Designing a minibinder against Cmr5, edit by edit

A lone tyrosine stands out in the binding site on Cmr5, a protein of the CRISPR type III-B system, amid a mostly helical surface of leucines, glutamines and basic residues. The binder is a 93-residue miniprotein. All structures and outcomes here are model predictions, and experiments could show otherwise.

Target: MQTKEQQRAAFALECVERVFCNSMDKDTANFVVGVPTMILTNGLGQTLAFLLSKQKPGEDNKHTKTFKTIKAWLERQGIDKLNPDDENLVFLKKFADLKQRNYLRAQQEALAMLQWLKRYVRAFGEGED

Starting binder: MSYREFEDRFVDSLERAVLRSYDNASRMNGDDDISRSEKRRLFRSFIREAREDGESFRILRESFFSSSPSERAELLEDALVQGMIEFYDFLEQ

In silico complex, binder last:
Amino acid sequence: MQTKEQQRAAFALECVERVFCNSMDKDTANFVVGVPTMILTNGLGQTLAFLLSKQKPGEDNKHTKTFKTIKAWLERQGIDKLNPDDENLVFLKKFADLKQRNYLRAQQEALAMLQWLKRYVRAFGEGED
Amino acid sequence: MSYREFEDRFVDSLERAVLRSYDNASRMNGDDDISRSEKRRLFRSFIREAREDGESFRILRESFFSSSPSERAELLEDALVQGMIEFYDFLEQ
């Protein structure tokens, strides 16, 4: 059985390939690497709402790709009420109803996975910081 | 700055982030399961264990003081995120 850390890393790598499409422009990379600090400063709930507020018709952008990544990870964590494949607004409503313990667990898992995503985004970027 | 000054400033920053996380969670659902004094006590216990082990703080100090000034801000942000992750793991023991 994989450790939790291995699961986080594998999921983040999968997202680089499937959500960010193996090609990461510098603007998107710089945005993604800043998301953990955004969560630390503003909280996961406000960060998720912000990301979804940037949704536009058509293709996902850096904000909604990040939202999708965080949502998909959290839905795998066995956190009460958060079920796979919920519509985005249903997910946010359920998230808003989480008890404190589950909110903090969700925030921890998001941060832990995003730290791996940050590492992969930097490793796959042709431009360096 | 001394190693002890660095550690104290980092611990203060992490404590503020921890308390903010509780505040953000409480703001979402309106519930707060434990008092502020209990949150601080849990945090102090976590830091006491981390200091007794010593390894995490040693690695952090070595990384910080071997980094260029331009790299240090990001290193500290990463360390705060990691500290938050570890604090939650501590709570689940």
């Amino acid at each position: 059985m994989q450790t939790k850390e291995q699961q986080r890393a594998a999921f983040a790598l999968e997202c680089v390939e499937r959500v960010f499409c193996n090609s990461m422009d510098k603007d998107t990379a710089n945005f993604v690497v800043g998301v953990p600090t955004m969560i630390l400063t503003n909280g996961l709930g406000q960060t998720l709402a912000f990301l979804l507020s940037k949704q536009k018709p058509g293709e996902d952008n850096k904000h909604t790709k990040t939202f999708k990544t965080i949502k998909a990870w959290l839905e795998r964590q066995g956190i009460d009420k958060l079920n796979p494949d919920d519509e985005n607004l249903v997910f946010l409503k359920k998230f808003a109803d989480l008890k404190q313990r589950n909110y903090l667990r969700a925030q921890q898992e998001a941060l832990a996975m995003l730290q791996w995503l940050k590492r992969y985004v930097r490793a796959f970027g042709e431009g360096e910081d | 700055m001394s190693y002890r000054e660095f550690e104290d400033r980092f611990v203060d920053s992490l404590e503020r982030a921890v308390l903010r996380s509780y505040d953000n969670a409480s703001r979402m659902n309106g519930d707060d399961d434990i008092s502020r004094s209990e949150k601080r006590r849990l945090f102090r216990s976590f830091i006491r264990e981390a200091r007794e082990d010593g390894e995490s703080f040693r690695i952090l100090r070595e990384s910080f003081f071997s980094s260029s000034p331009s790299e240090r801000a990001e290193l500290l942000e990463d360390a705060l995120v990691q500290g938050m992750i570890e604090f939650y793991d501590f709570l689940e023991q």

Binder helix 1 lies across target L40, Q100 and that tyrosine, Y103, while helix 4 runs from target R122 past L111 to L104. Each mutant is built on the best design so far, the incumbent, and compared with it.

Mutant 1. If D33->E/V81->F is tested, it should come out far behind the incumbent, the starting binder. Loop residue E33 reaches target Q100, and F81 adds target L40 to the valine's partners, P36, L111 and Q115. However, binder R20 and I85 lose hydrogen bonds to the target. The ring may be too bulky for this spot, though neither edit is tested alone.

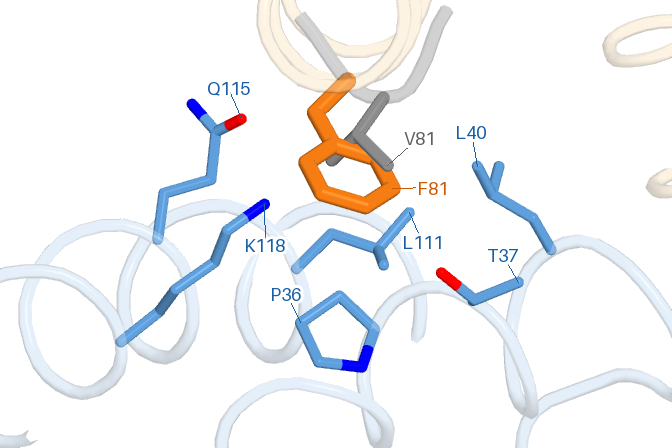
V81->F near target P36, L40, L111 and Q115, with the old side chain gray, the new one orange and target residues blue. In every panel, a dashed line is a polar contact in that particular model; the text counts only contacts that most of the models share.

Mutant 2. Put simply, A25->G/D78->S is predicted to make the binder stick far less tightly. A25 originally rests against target Q100 and Y103, and D78 forms a salt bridge with target K118. The mutant cannot be placed reliably, so its contacts are unknown. Glycine could loosen helix 1 and serine removes the charge, so either may contribute.

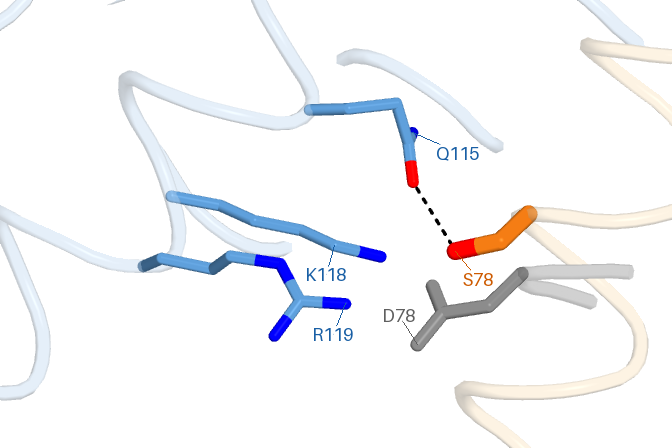
D78->S with target Q115, K118 and R119.

Mutant 3. If E74->R goes ahead, the incumbent is expected to be roughly matched. On helix 4, a salt bridge to target R122 gives way to two positive side chains lying together. Tolerating that reversal suggests the bridge contributes little, perhaps because water screens it.

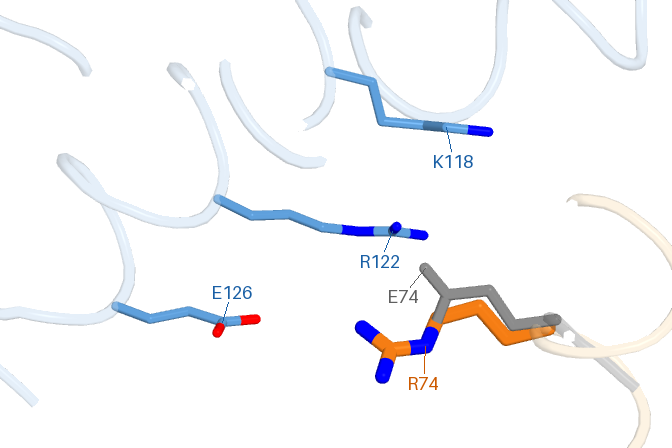
E74->R with target K118, R122 and E126.

Mutant 4. M28->E renders the binder less potent in the prediction. The methionine on helix 1 nestles among target G45, F95, A96 and Y103, and glutamate keeps only G45 and Y103. Binder R20, D32 and I85 also lose hydrogen bonds. A carboxylate probably pays too much for shedding water in this nonpolar patch.

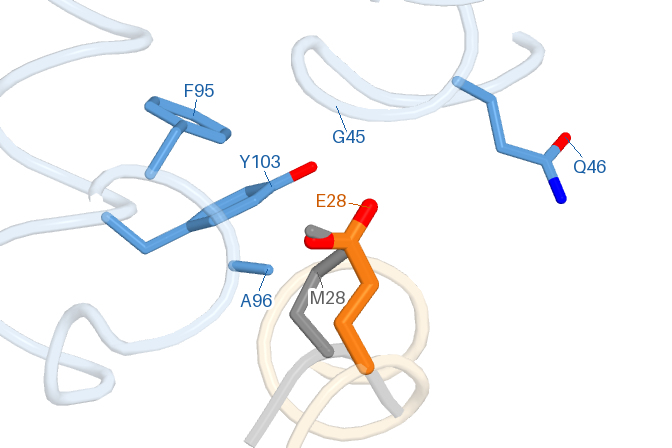
M28->E with target G45, F95, A96 and Y103.

Mutant 5. If Y88->L is tested, it should come out ahead of the incumbent. Both side chains pack from helix 4 against target L104 and Q108, and binder S26 gains a hydrogen bond to target Q100. With the same partners on either side of the edit, one inference is that the smaller aliphatic group fits better and lets the binder settle. Y88->L is carried forward.

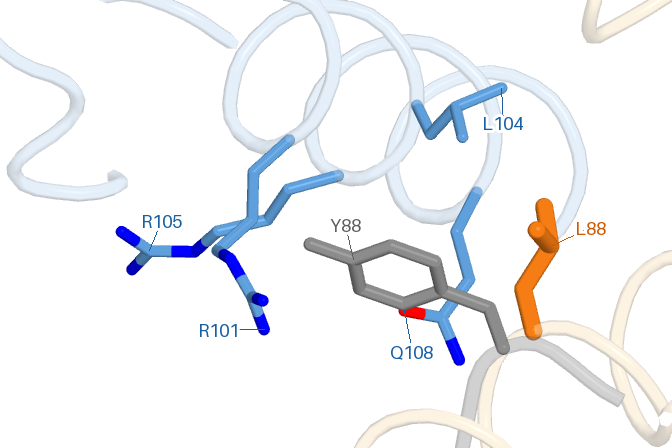
Y88->L with target L104, R105 and Q108.

Mutant 6. N29->Y/I85->L is predicted to make the binder hold on much less tightly. N29, on helix 1, hydrogen-bonds to the backbone of target L98, whereas the tyrosine finds no lasting partner. L85 still packs against target L111 and A112 but drops its backbone hydrogen bond to Q108. Binder A17, S26 and M84 lose contacts too, suggesting that both helices shift.

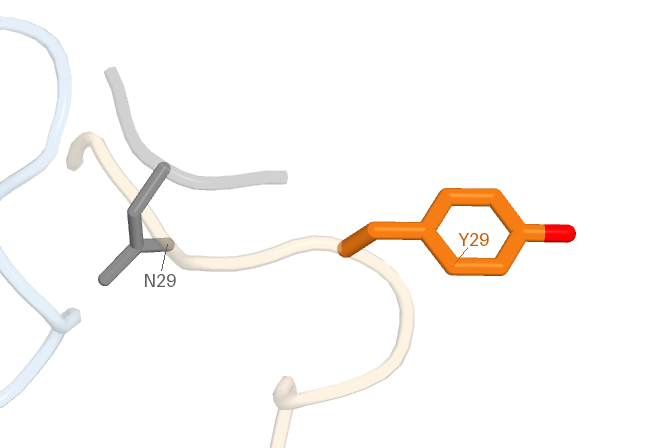
N29->Y, with the old binder laid onto the new pose and no target residue near enough to draw.

Mutant 7. With N24->Y/M28->A, the incumbent should be about equalled. On helix 1, N24 touches target G43, while Y24 spreads over T41, N42, G43 and Y103 and hydrogen-bonds to the T41 backbone. A28 abandons the methionine's patch, and binder R20 lets go of target T41. Gains at 24 may offset losses at 28, but the pair cannot establish that.

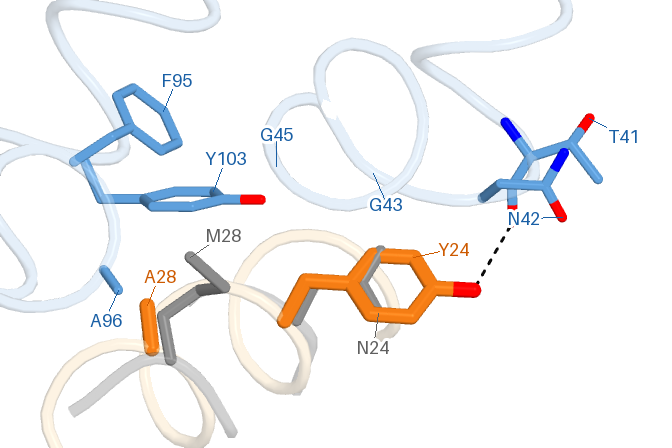
N24->Y/M28->A with target T41, N42, G43, F95 and Y103.

Mutant 8. N29->Y/E92->Y leaves the binder less potent, as modelled. This time Y29 does engage, hydrogen-bonding to the backbone of target F95 and lying against A96, L98, Q100 and Y103. Binder Y92, on helix 4, reaches target R101 and L104. Meanwhile binder M28 loses target A96 and Y103, so the ring at 29 may be displacing a useful neighbour.

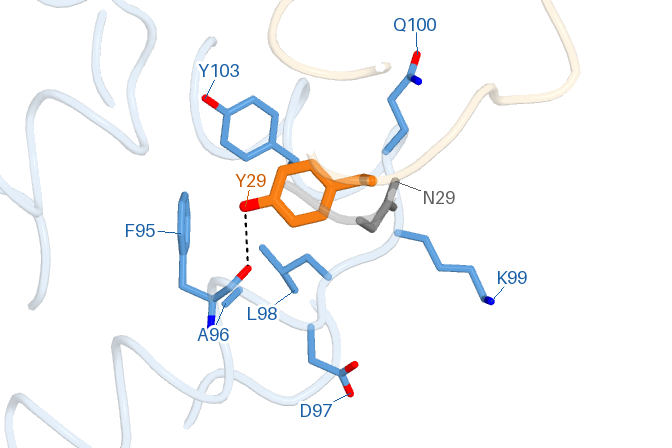
N29->Y with target F95, A96, L98, Q100 and Y103.

Mutant 9. If D78->F/L88->F is tested, it should finish far behind the incumbent. F78 trades salt bridges with target K118 and R122 for packing against Q115 and R119, while F88 keeps the leucine's partners. Binder E77 picks up target K118, but binder A17, V81 and M84 lose nonpolar contacts. Lost charge and added bulk are both plausible causes.

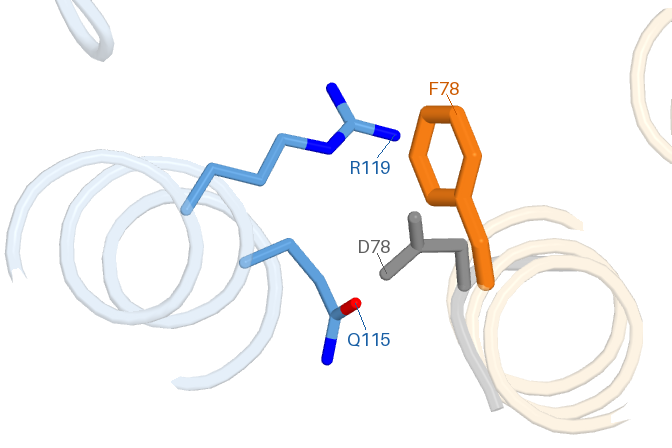
D78->F with target Q115 and R119, the old binder laid onto the new pose.

Mutant 10. Put simply, E77->N should leave the binder sticking about as before. The glutamate on helix 4 leans on target T37, and the shorter, neutral asparagine only grazes it. Neither that contact nor the charge seems important.

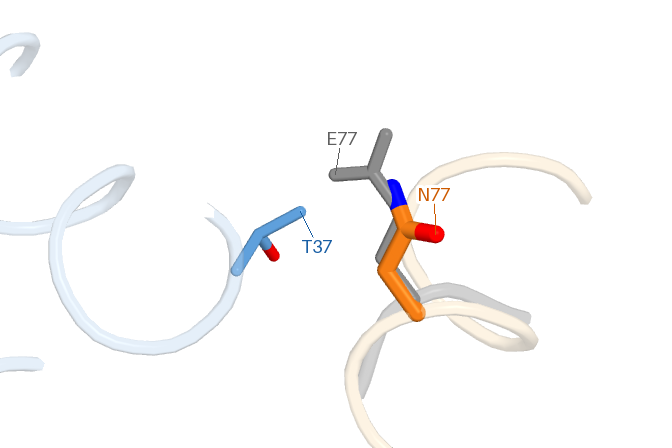
E77->N with target T37.

Mutant 11. If Y22->L/L88->E goes ahead, the incumbent is expected to be much the better binder. Y22, on helix 1, covers target Q100 and L104, but leucine scarcely reaches Q100. E88 hydrogen-bonds to target Q107 and the Q108 backbone while leaving L104. Both edits thus uncover the same target leucine, a loss the new polar bonds apparently cannot repay.

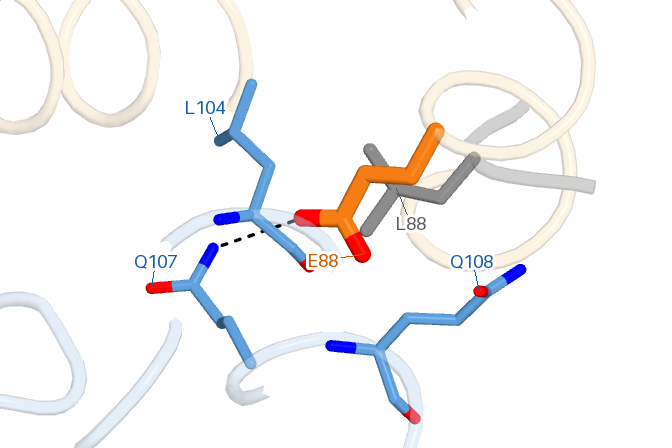
L88->E with target L104, Q107 and Q108.

Mutant 12. D33->N renders the binder neither more nor less potent in the prediction. Either loop side chain only brushes target Q100, so removing the charge has little to disturb.

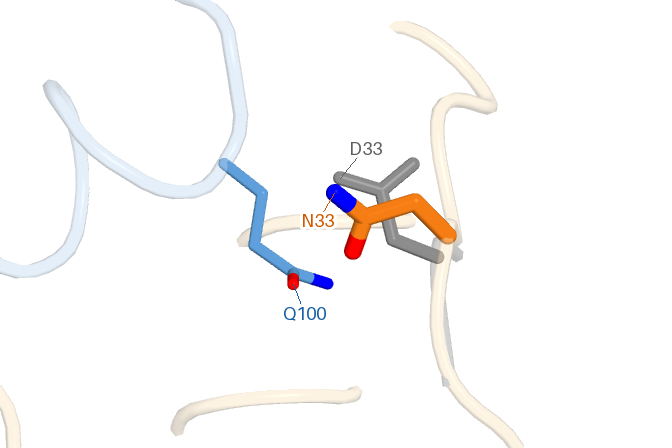
D33->N with target Q100.

Mutant 13. If E74->A is tested, it should come out about level with the incumbent. Alanine gives up both the packing and the salt bridge with target R122. As with the charge reversal, this end of helix 4 looks forgiving.

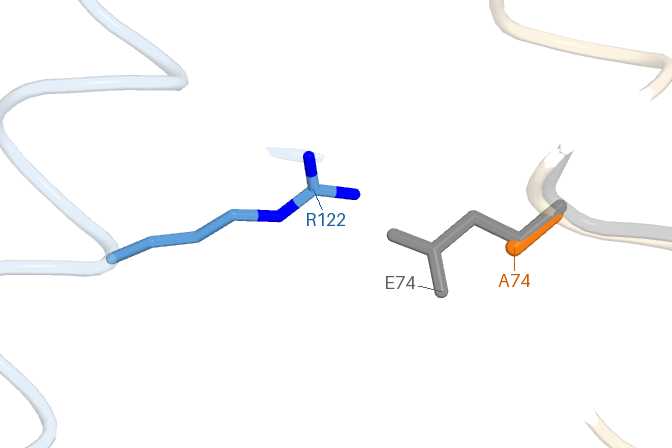
E74->A with target R122.

Mutant 14. E92->K is predicted to leave the binder's grip much as it is. The glutamate skims target R105 and Q108, and lysine makes a hydrogen bond to Q108. At the rim of the interface, that bond probably offers little over bonding to water.

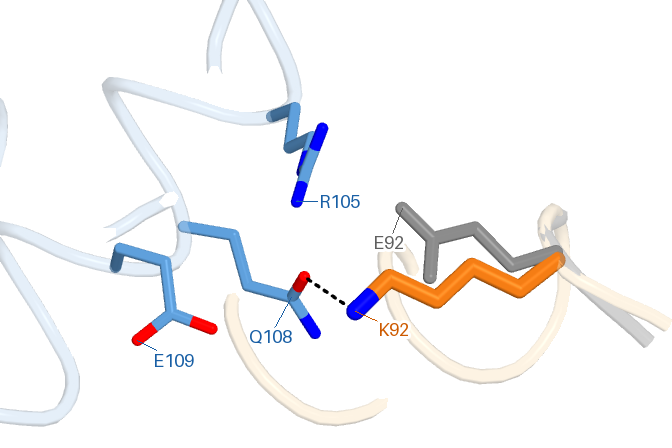
E92->K with target R105, Q108 and E109.

Mutant 15. If N29->T/Q82->E goes ahead, the incumbent is expected to be outperformed. T29 gives up the hydrogen bond to target L98 but packs against L98 and Y103, and binder D31 now hydrogen-bonds to target Q100. On helix 4, Q82 hardly meets target Q115, whereas E82 hydrogen-bonds to it and forms a salt bridge with R119. An acid suits this basic stretch, although the credit cannot be divided between the edits. Both are carried forward alongside Y88->L.

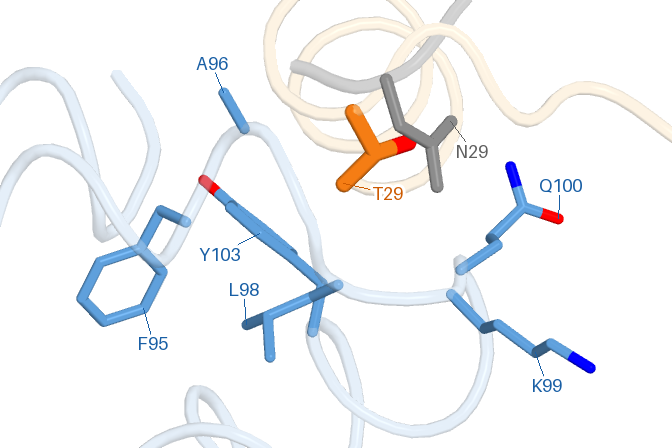
N29->T with target L98, Q100 and Y103.

Mutant 16. M28->L/D78->Y makes the binder less potent, as computed. L28 retains target F95 and Y103 but misses G45. Y78 merely packs against target Q115, losing the aspartate's hydrogen bond there and its salt bridge to K118. Binder E82 also loses its bonds to target Q115 and R119, so disruption of this polar network is a reasonable suspect.

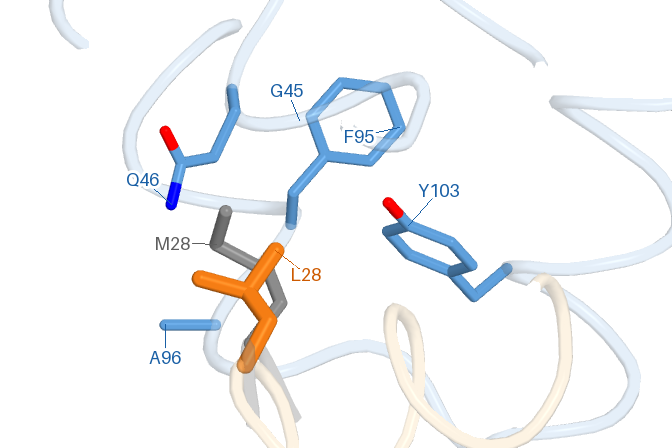
M28->L with target G45, F95 and Y103.

Mutant 17. If L80->T/L88->A is tested, it should trail the incumbent. Position 80 on helix 4 is only just within reach of target L40 with either side chain. A88 keeps target Q108 but falls short of L104, and binder A17, R20 and N24 lose contacts. Alanine may be too small, though threonine could also unsettle the helix.

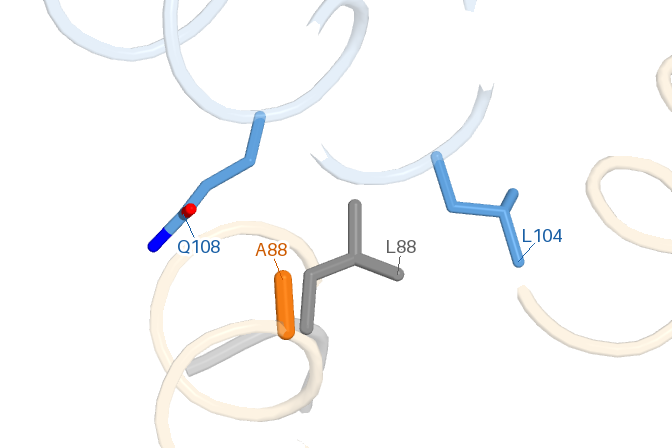
L88->A with target L104 and Q108.

Mutant 18. Put simply, A25->L should make the binder stick about as tightly as before. Alanine touches target Y103, and leucine extends to Q100 and L104 as well. Binder R20, S26 and T29 give up contacts, however, so the extra packing may be a trade with no net gain.

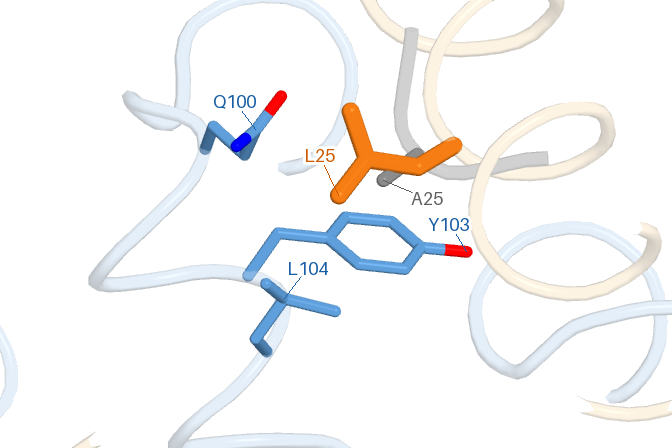
A25->L with target Q100, Y103 and L104.

Mutant 19. If M28->R/E74->P goes ahead, the incumbent is expected to remain the better binder. R28 keeps target G45, F95 and Y103 and adds a hydrogen bond to the backbone of target L92. P74 loses target R122, a loss tolerated earlier. The contacts explain little here, but burying a charge or putting proline in helix 4 could be costly.

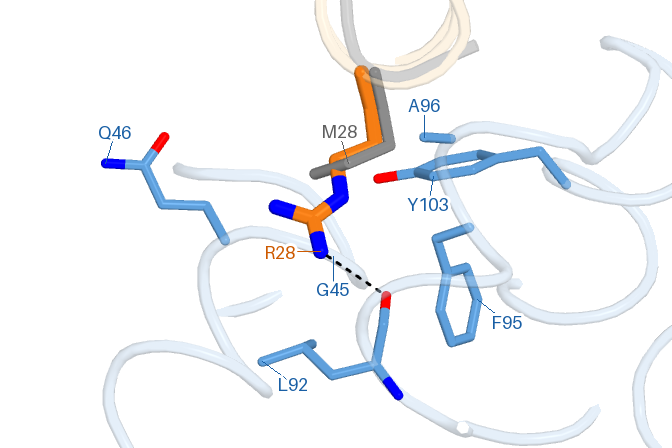
M28->R with target G45, L92, F95 and Y103.

The best design overall is mutant 15, carrying N29->T/Q82->E/Y88->L. It has a confidently modelled interface and is predicted to bind far better than the starting binder.

Final binder: MSYREFEDRFVDSLERAVLRSYDNASRMTGDDDISRSEKRRLFRSFIREAREDGESFRILRESFFSSSPSERAELLEDALVEGMIEFLDFLEQ

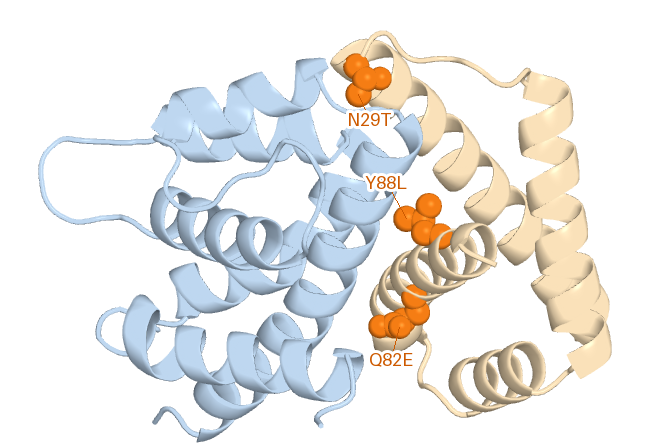
The final complex, with the target pale blue, the binder pale orange and side chains that differ from the start as orange spheres.

What does Cmr5 want from a binder? The predictions favor nonpolar side chains of moderate size along helix 4. Leucine at binder 88 is the best-supported choice, covering target L104 together with binder Y22. Binder V81, M84 and I85 cover the surface around target P36, L40 and L111. On helix 1, the favored design sets methionine at 28 against target F95 and Y103, with a compact threonine at 29.

The predictions also favor acids at binder 78 and 82, facing target Q115, K118 and R119, although the evidence comes from paired edits. Binder 33, 74, 77 and 92 tolerate the single edits tried, as 25 tolerates leucine, without a predicted gain.

The things to avoid are charge at binder 28, loss of the acid at 78, and uncovering target L104. Aromatic rings at binder 29, 78 and 81 also warrant caution, since every mutant carrying one is predicted to bind less well, though always alongside a second edit.